Client: The residue that stands out at this site of cytidine deaminase is a phenylalanine on a helix, greasy and touched by several binder side chains at once. Here are the two starting chains.
Target, cytidine deaminase: MDYKKLIKVALDYRNRAYSPYSDFKVGAAVLFESGEIYGGCNIENASFGATNCAERTGIFKGISEGESKIKAIAIVGSLEEYTYPCGICRQVIAEFGDEDIKVILAKSENDYIEKEMKEILPGAFKKDALGK
Starting minibinder: SHHNMSPAEIMAELEAEVEEVKEELEEAVEEAIEKYNLSDDTIAEIEDLKQEFYDMLDEQLDDFGGSVDKFLAMLKRARKAFEVQVGMIIEAAQ

Co-folded model of the target and the binder:
């Protein structure tokens, strides 16, 4: 499957980030089962709990427009490492799809990795770090 | 840079970063108490907020997904958010 268009949307929305507190920009593009794509960017708030990640921004935009099931999501944060969704965003992604949702972690249109949602579990990195 | 570090080395560095932020939050509370002559009730409210932030930072460590830059950005945002929220508590008390 060609994810370049999805990544382009994520890159475009990354440029729209409101991140005055961290200076860290994230963009996401959510492809729903309908074929519609919704972009989102991180929108920070001085109140920590009110900050909304790019993934949730894009997902909630689509859900509020009547979408229901996610097919794929592309995430672009740092251009130097692949940017993974946090635990909360993983749960939000999982709420609106099945285990084979494609999660595209991208640095550019030509540099990305593809994961399935079941490969991205909360705490997986810490478990690996505690391993032998 | 972090790209040459093992997962265990990365986690150790992030743990150290979280501890540094916790120390900074503790110092910020001490400074606020000295500067503003706060009541016991106001101090308790700020201490509760600090503990909420400590718990959130620990949860973020537990849930670390491999994005070092994103985690460091979260720490930067947490420090700023704490300062703002403490300021709001102090203003409400005056």
């Amino acid at each position: 499957m060609d994810y370049k268009k999805l990544i382009k949307v994520a890159l475009d929305y990354r440029n729209r980030a409101y991140s005055p507190y961290s200076d860290f920009k994230v963009g996401a593009a959510v492809l729903f089962e309908s074929g519609e794509i919704y972009g989102g960017c991180n929108i920070e708030n001085a109140s920590f709990g009110a900050t909304n990640c790019a993934e949730r921004t894009g997902i909630f935009k689509g859900i509020s427009e009547g979408e229901s099931k996610i097919k794929a999501i592309a995430i672009v944060g740092s251009l130097e490492e692949y940017t993974y969704p946090c635990g909360i965003c993983r749960q939000v992604i999982a709420e609106f799809g099945d285990e084979d949702i494609k999660v595209i972690l991208a640095k550019s249109e030509n540099d990305y990795i593809e994961k399935e949602m079941k490969e991205i579990l909360p705490g997986a990195f810490k478990k690996d770090a505690l391993g032998k | 840079s972090h790209h040459n570090m093992s997962p265990a080395e990365i986690m150790a560095e992030l743990e150290a970063e979280v501890e540094e932020v916790k120390e900074e939050l503790e110092e910020a509370v001490e400074e606020a108490i000295e500067k503003y002559n706060l009541s016991d009730d106001t101090i308790a409210e700020i201490e509760d907020l600090k503990q909420e932030f400590y718990d959130m930072l620990d949860e973020q460590l537990d849930d670390f997904g491999g994005s070092v830059d994103k985690f460091l950005a979260m720490l930067k945002r947490a420090r700023k958010a704490f300062e703002v929220q403490v300021g709001m508590i102090i203003e409400a008390a005056q």
Which phenylalanine is it, and what surrounds it?

Consultant: It is target F48. Binder helix 2 reaches it with F53 and M56, and helix 3 with M74, R77, A78 and A81. Nearby, binder K70 pairs with target E55, and helix 1 leans on target F125. All of this is computed, not measured: a structure prediction model supplies the poses, and each effect comes from comparing its interface scores.

Client: The first candidate joins S1N + E26K + A28V + A81I. What do those positions do?

Consultant: S1, in the leading loop, and E26 and A28, on helix 1, have no steady target contact; A81 packs on F48. The candidate is predicted to be harmless, no real change, so the parent stays. I81 also reaches target Y21 and A46, but H2 and P7 lose contacts elsewhere, so gains and losses may cancel.

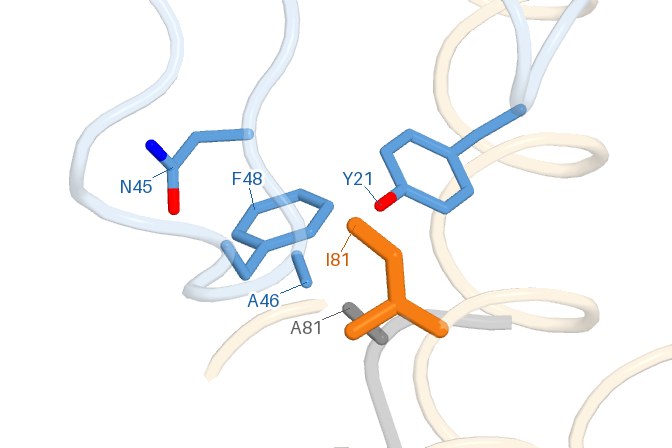
A81I, with the old side chain gray, the new one orange and target residues Y21, N45, A46 and F48 blue. Each close-up shows one of several predicted models, with close polar atoms joined by dashes; the discussion ignores those that don't recur across predictions.

Client: What about H2K + D69V?

Consultant: H2, in the leading loop, hydrogen-bonds to target E81. D69, at the start of helix 3, packs on F24, S78 and E81 and hydrogen-bonds to S78, despite its like charge near E81. Together the substitutions are predicted to be harmful, and the parent stays. The model gives no trustworthy pose, so the contacts cannot say which one is to blame.

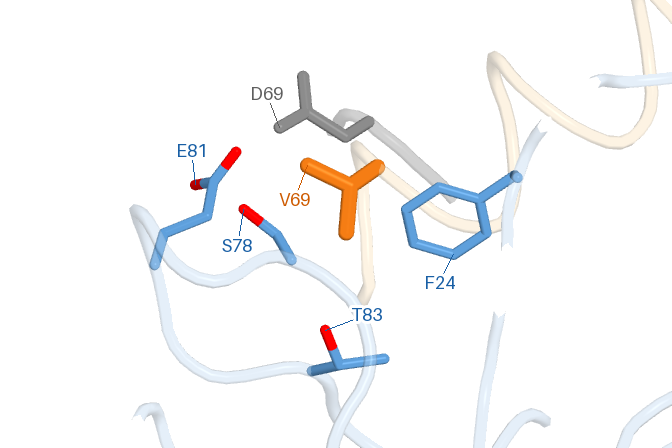
D69V, shown with target residues F24, S78, E81 and T83.

Client: Now R77K + A81I, in the middle of helix 3.

Consultant: R77 lies across target Y21, E44, F48 and T51, with hydrogen bonds to T51 and the backbone of F48. A81 packs on F48. This pair is predicted to be harmless, and the parent is kept. K77 holds most of the old contacts but loses the bond to F48's backbone, while I81 adds Y21 and A46. That overlap probably explains the small effect.

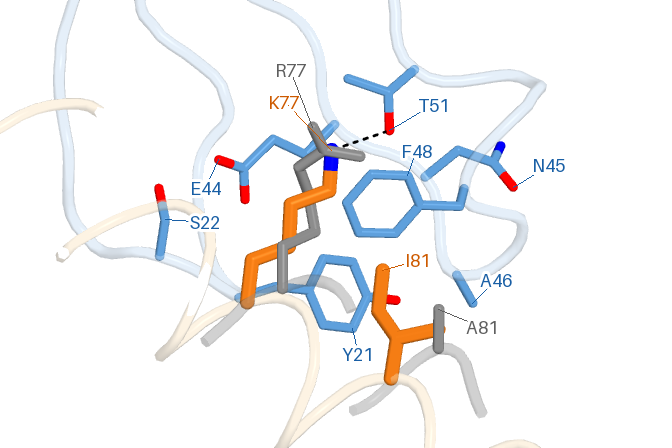
R77K and A81I, shown with target residues including Y21, E44, A46, F48 and T51.

Client: And D63S + R77E, which reverses the charge at 77?

Consultant: D63, at the end of helix 2, hydrogen-bonds to the backbone of target G87; R77 is as before. The prediction is harmful, so the parent stands. S63 hardly meets G87, and E77 now sits near E44, another negative charge. Repulsion there is a likely contributor, though the two substitutions are not separated.

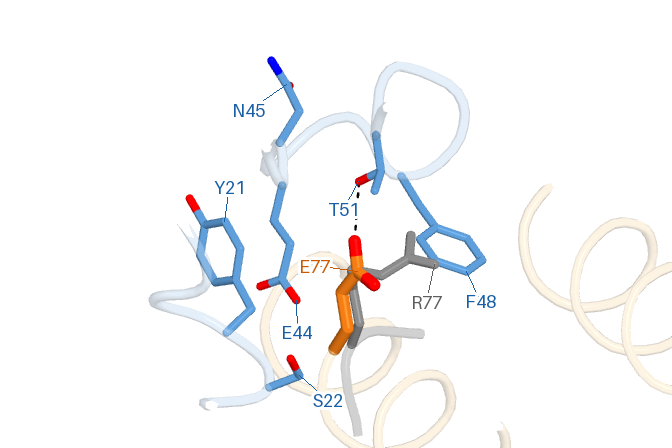
R77E, shown with target residues Y21, S22, E44, N45, F48 and T51.

Client: K80I stands alone. What does K80 contribute?

Consultant: It sits on helix 3 and packs on target Y21. Replacing it is predicted to be strongly harmful, and the parent remains. The binder is no longer placed with confidence. One contact with Y21 does not explain so large a drop.

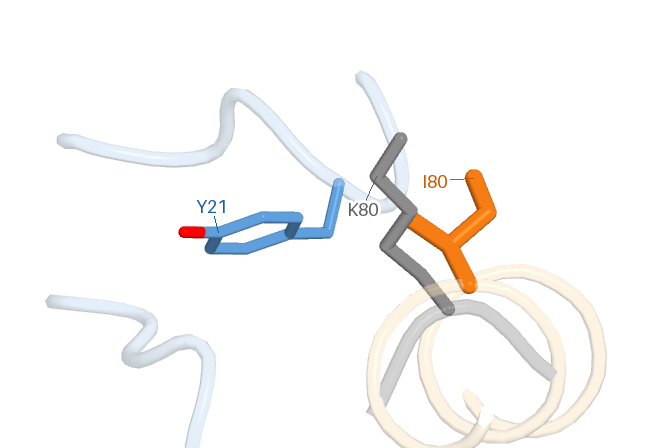
K80I, shown with target residue Y21.

Client: Consider G65D + K70R.

Consultant: G65, in the loop before helix 3, makes only slight contact with target Y84, R90 and F125. K70, on helix 3, packs on F24, forms a salt bridge with E55 and hydrogen-bonds to the backbone of Y84. The pair is predicted to be helpful, so both substitutions join the parent. R70 keeps those contacts and adds V26 and T83, while D65 packs on Y84. Arginine probably suits the spot by keeping the charge and adding reach, but the pair shares the credit.

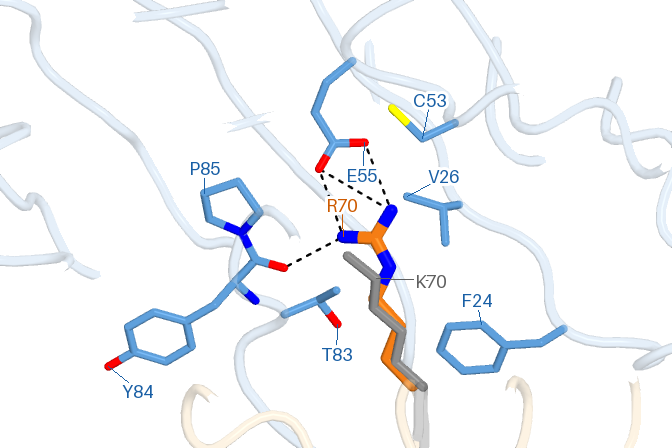
K70R, shown with target residues including F24, V26, E55, T83 and Y84.

Client: On that new parent, M56F + D62L + F64W + Q85L?

Consultant: M56 packs on target F48, D62 forms a salt bridge with K126, F64 packs on F125, and Q85 only grazes A46 to F48. This candidate is predicted to be strongly harmful and is dropped. No reliable pose survives. Leucine cannot replace the charge of D62, which may matter, but four changes at once hide the cause.

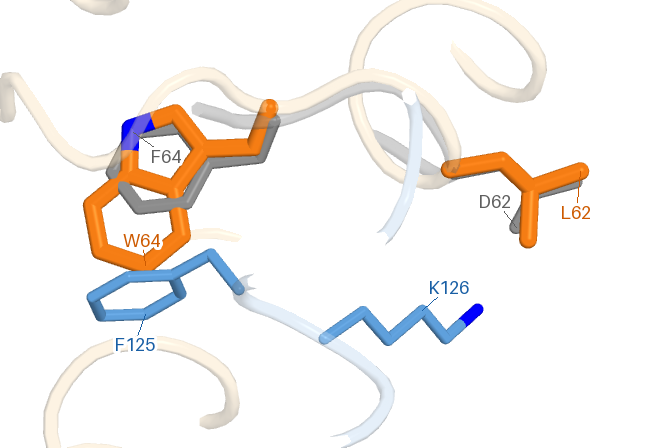
F64W and D62L laid onto the earlier design's pose, with target residues F125 and K126.

Client: Then A8S + I10R + R70Q + A78Q?

Consultant: On helix 1, A8 brushes A129 and I10 packs on F125. On helix 3, R70 holds E55 and A78 packs on F48. The set is predicted to be strongly harmful, leaving the parent unchanged, and its binding pose is unreliable. Q70 is neutral and cannot form the salt bridge with E55, one plausible cause among four.

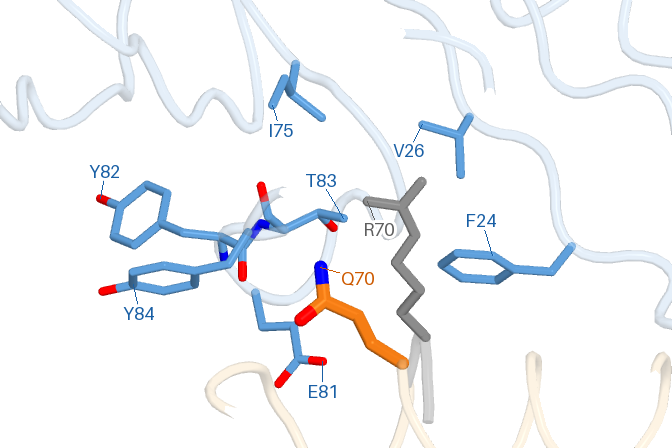
R70Q laid onto the earlier design's pose, with target residues including F24, V26, T83 and Y84.

Client: How does A73L + M74L + R77K + A81V fare, all on helix 3?

Consultant: A73 packs on target F24; M74, R77 and A81 all meet F48. The combination is predicted to be strongly harmful, so nothing carries over. The pose is too uncertain to read. R77K was tolerated beside A81I on the earlier parent, so suspicion shifts toward the other three, without proof.

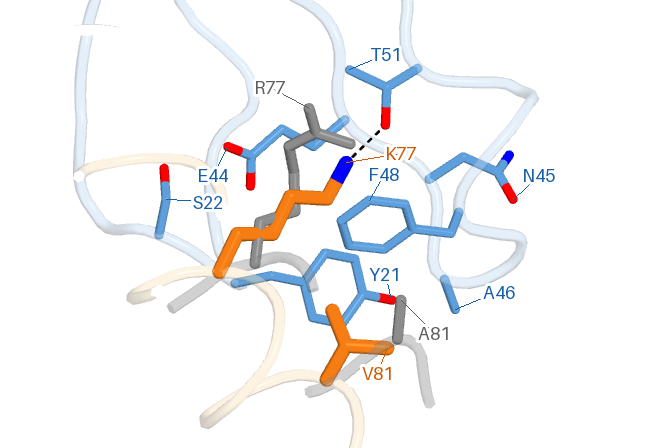
R77K and A81V, shown with target residues including Y21, E44, A46, F48 and T51.

Client: A8T + A73T is a smaller test. Does it narrow things down?

Consultant: A8 just grazes A129, and A73 packs on F24. The pair is predicted to be strongly harmful, and the parent holds. Again there is no dependable placement. Threonine is bulkier and more polar than alanine, which may not suit the space beside F24, but A8T remains a possible culprit.

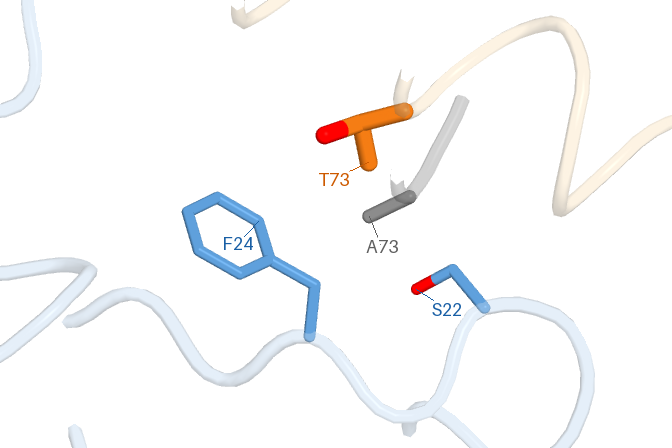
A73T, shown with target residues S22 and F24.

Client: And D62N + S67P + A81S + Q85L?

Consultant: D62 pairs with K126, S67 hydrogen-bonds to the backbone of target Y84 from its loop, A81 packs on F48, and Q85 makes faint contact. The outcome is predicted to be harmful, though the pose stays readable; the parent is retained. N62 loses K126, P67 packs on Y84 without the hydrogen bond, and S81 bonds to A46's backbone instead of packing on F48. Proline's side chain cannot hydrogen-bond, a likely part of the loss.

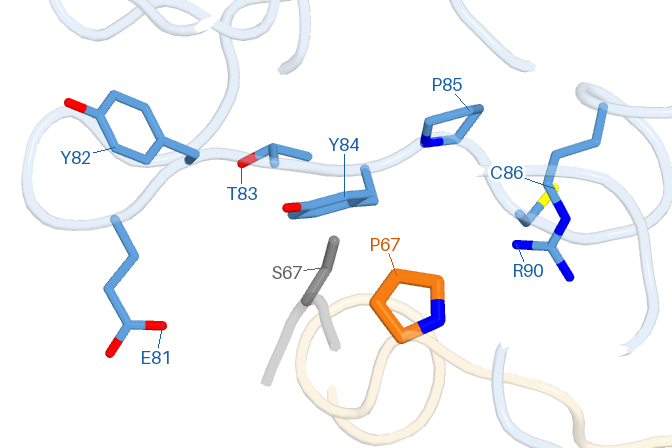
S67P, shown with target residues including E81, Y84, P85 and R90.

Client: What of F53Y + D65N + K80F + A81F?

Consultant: F53 and A81 pack on F48, D65 on target Y84, and K80 on Y21. The candidate is predicted to be strongly harmful, so the parent stays, and no new contact can be trusted. K80I alone also fell sharply, so K80F is a reasonable suspect, but not an isolated one.

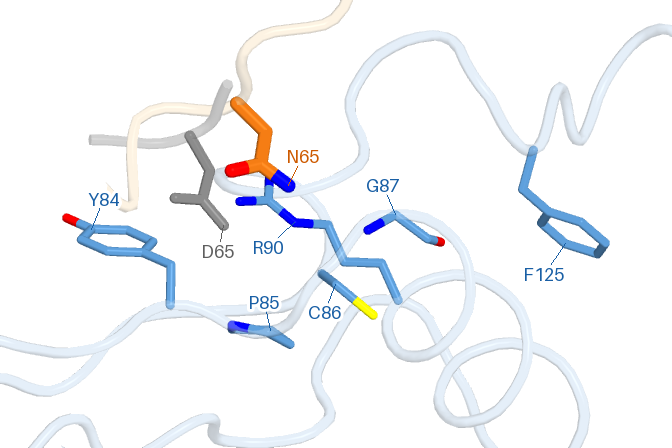
D65N, shown with target residues including Y84, P85, G87, R90 and F125.

Client: M11R, by itself?

Consultant: M11, on helix 1, packs on F125, K126 and A129. The substitution is predicted to be harmless, and the parent is unchanged. R11 finds no steady partner, perhaps because it shares K126's positive charge. M11's contacts therefore look dispensable.

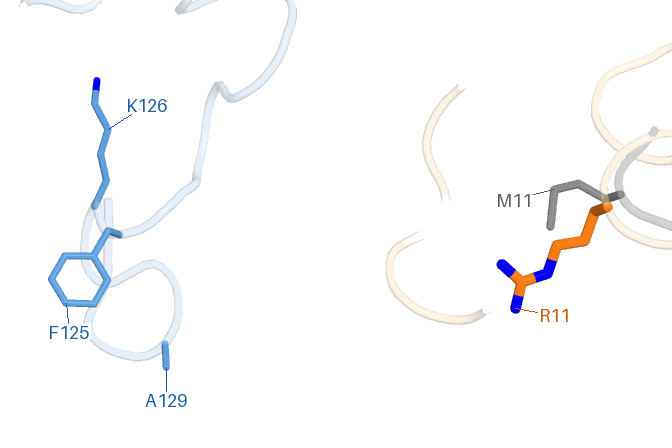
M11R, shown with target residues F125, K126 and A129.

Client: A73N + A78I?

Consultant: A73 packs on F24 and A78 on F48. The pair is predicted to be strongly harmful and is set aside, with the binder's position unresolved. Both new side chains are larger than alanine, so crowding is possible at either site.

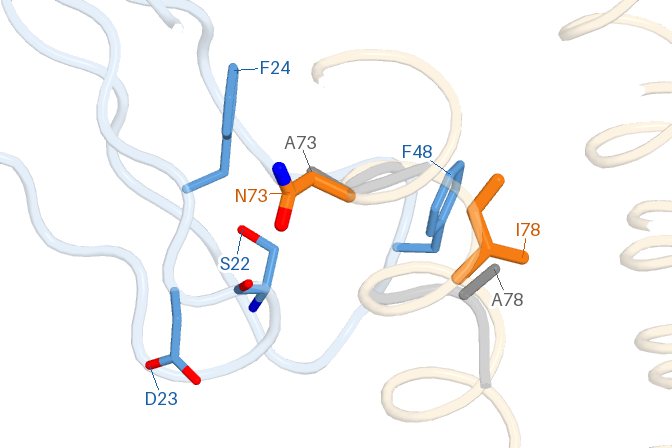
A73N and A78I laid onto the earlier design's pose, with target residues S22, D23, F24 and F48.

Client: F53Q + M56I + D65Q + A73R?

Consultant: F53 and M56 pack on F48, D65 on target Y84, and A73 on F24. Predicted to be strongly harmful, this set leaves the parent in place and yields no usable pose. Q53 puts a polar group where a greasy one met F48, a probable but unproven cost.

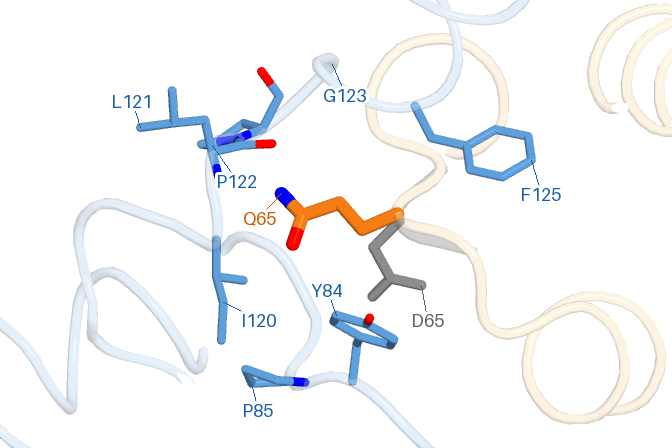
D65Q laid onto the earlier design's pose, with target residues including Y84, P85, L121 and F125.

Client: I10V + F53M + A73P + Q85Y?

Consultant: I10 packs on F125, F53 on F48 and A73 on F24, while Q85 skims A46 to F48. The candidate is predicted to be strongly harmful; the parent persists, and the pose is lost. Proline tends to break helices, so P73 is a strong suspect within the group.

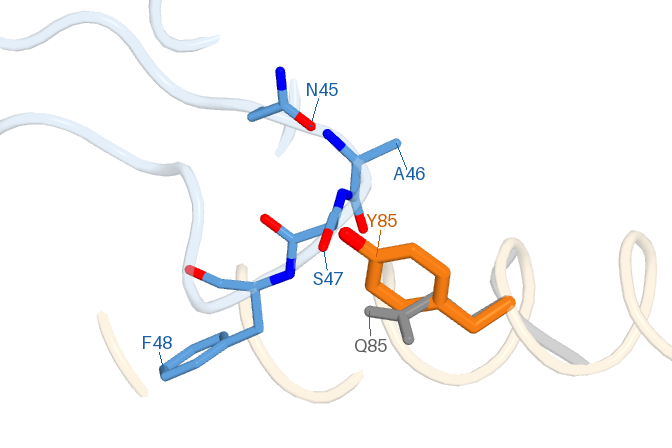
Q85Y laid onto the earlier design's pose, with target residues N45, A46, S47 and F48.

Client: V84Y, near the end of helix 3?

Consultant: V84 packs on target A46. Alone, this substitution is predicted to be helpful, and Y84 enters the parent. It still packs on A46, while R77 gains S22 and loses its bond to F48's backbone. Tyrosine's larger aromatic surface probably covers more of the target.

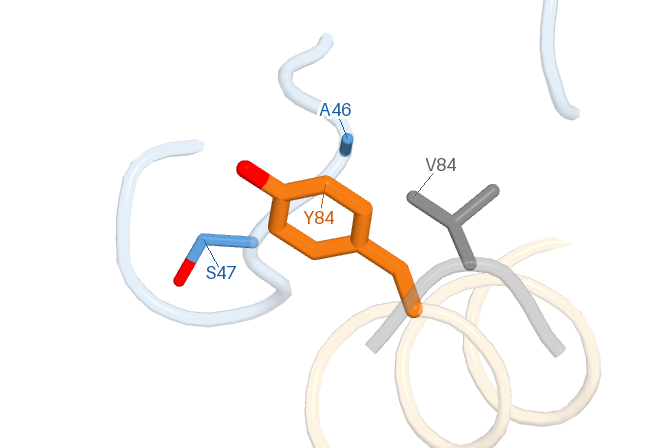
V84Y, shown with target residues A46 and S47.

Client: With Y84 in place, A12E + S67N + D69L + R77W?

Consultant: A12, on helix 1, touches nothing steadily. S67 bonds to the backbone of target Y84, D69 contacts F24, S78 and E81, and R77 packs around F48 and bonds to T51. The set is predicted to be helpful, and all four join the parent. The pose shifts: N67 bonds to the backbone of Y84 and P85, L69 packs on E81, and W77 covers Y21, A46, S47 and F48 and bonds to N45's backbone. Tryptophan's broad aromatic surface is a likely contributor, but the credit is shared.

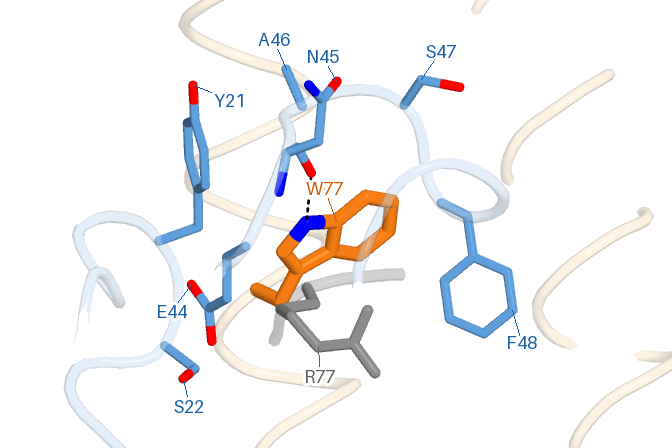
R77W, shown with target residues including Y21, N45, A46, S47 and F48.

Client: Which design stands as the overall best?

Consultant: This latest parent, predicted to be far better than the start. It carries G65D, K70R, V84Y, A12E, S67N, D69L and R77W.
Final minibinder: SHHNMSPAEIMEELEAEVEEVKEELEEAVEEAIEKYNLSDDTIAEIEDLKQEFYDMLDEQLDDFDGNVLRFLAMLKWARKAFEYQVGMIIEAAQ

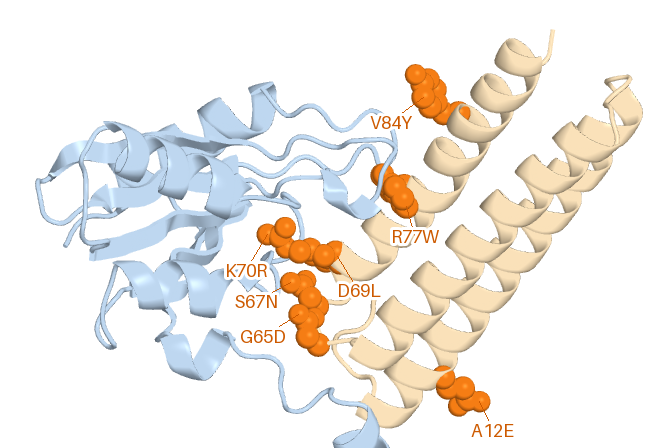
The whole final complex, with the target pale blue, the binder pale orange and side chains changed from the start as orange spheres.

Client: So what does this target want from a binder?

Consultant: The predictions favor a helix 3 that lays broad aromatic side chains over target Y21, A46 and F48: tryptophan at 77 and tyrosine at 84, the latter supported on its own. They favor arginine at 70, whose positive charge meets E55, and a small polar side chain at 67, such as asparagine, to bond with the backbone of target Y84 and P85. Keep lysine at 80: its loss alone is strongly harmful. Keep alanine at 73 beside F24, since every candidate replacing it falls sharply, though always with other changes. M56 and M74 still pack on F48 and are best left alone, with the same doubt.

Avoid negative charge at 77, near E44, and be wary of neutral side chains at 70 and proline at 67; none of these was tested alone. Position 69 stays open, since valine appears in a harmful set and leucine in a helpful one. Position 11 has room to vary, as arginine there changes little.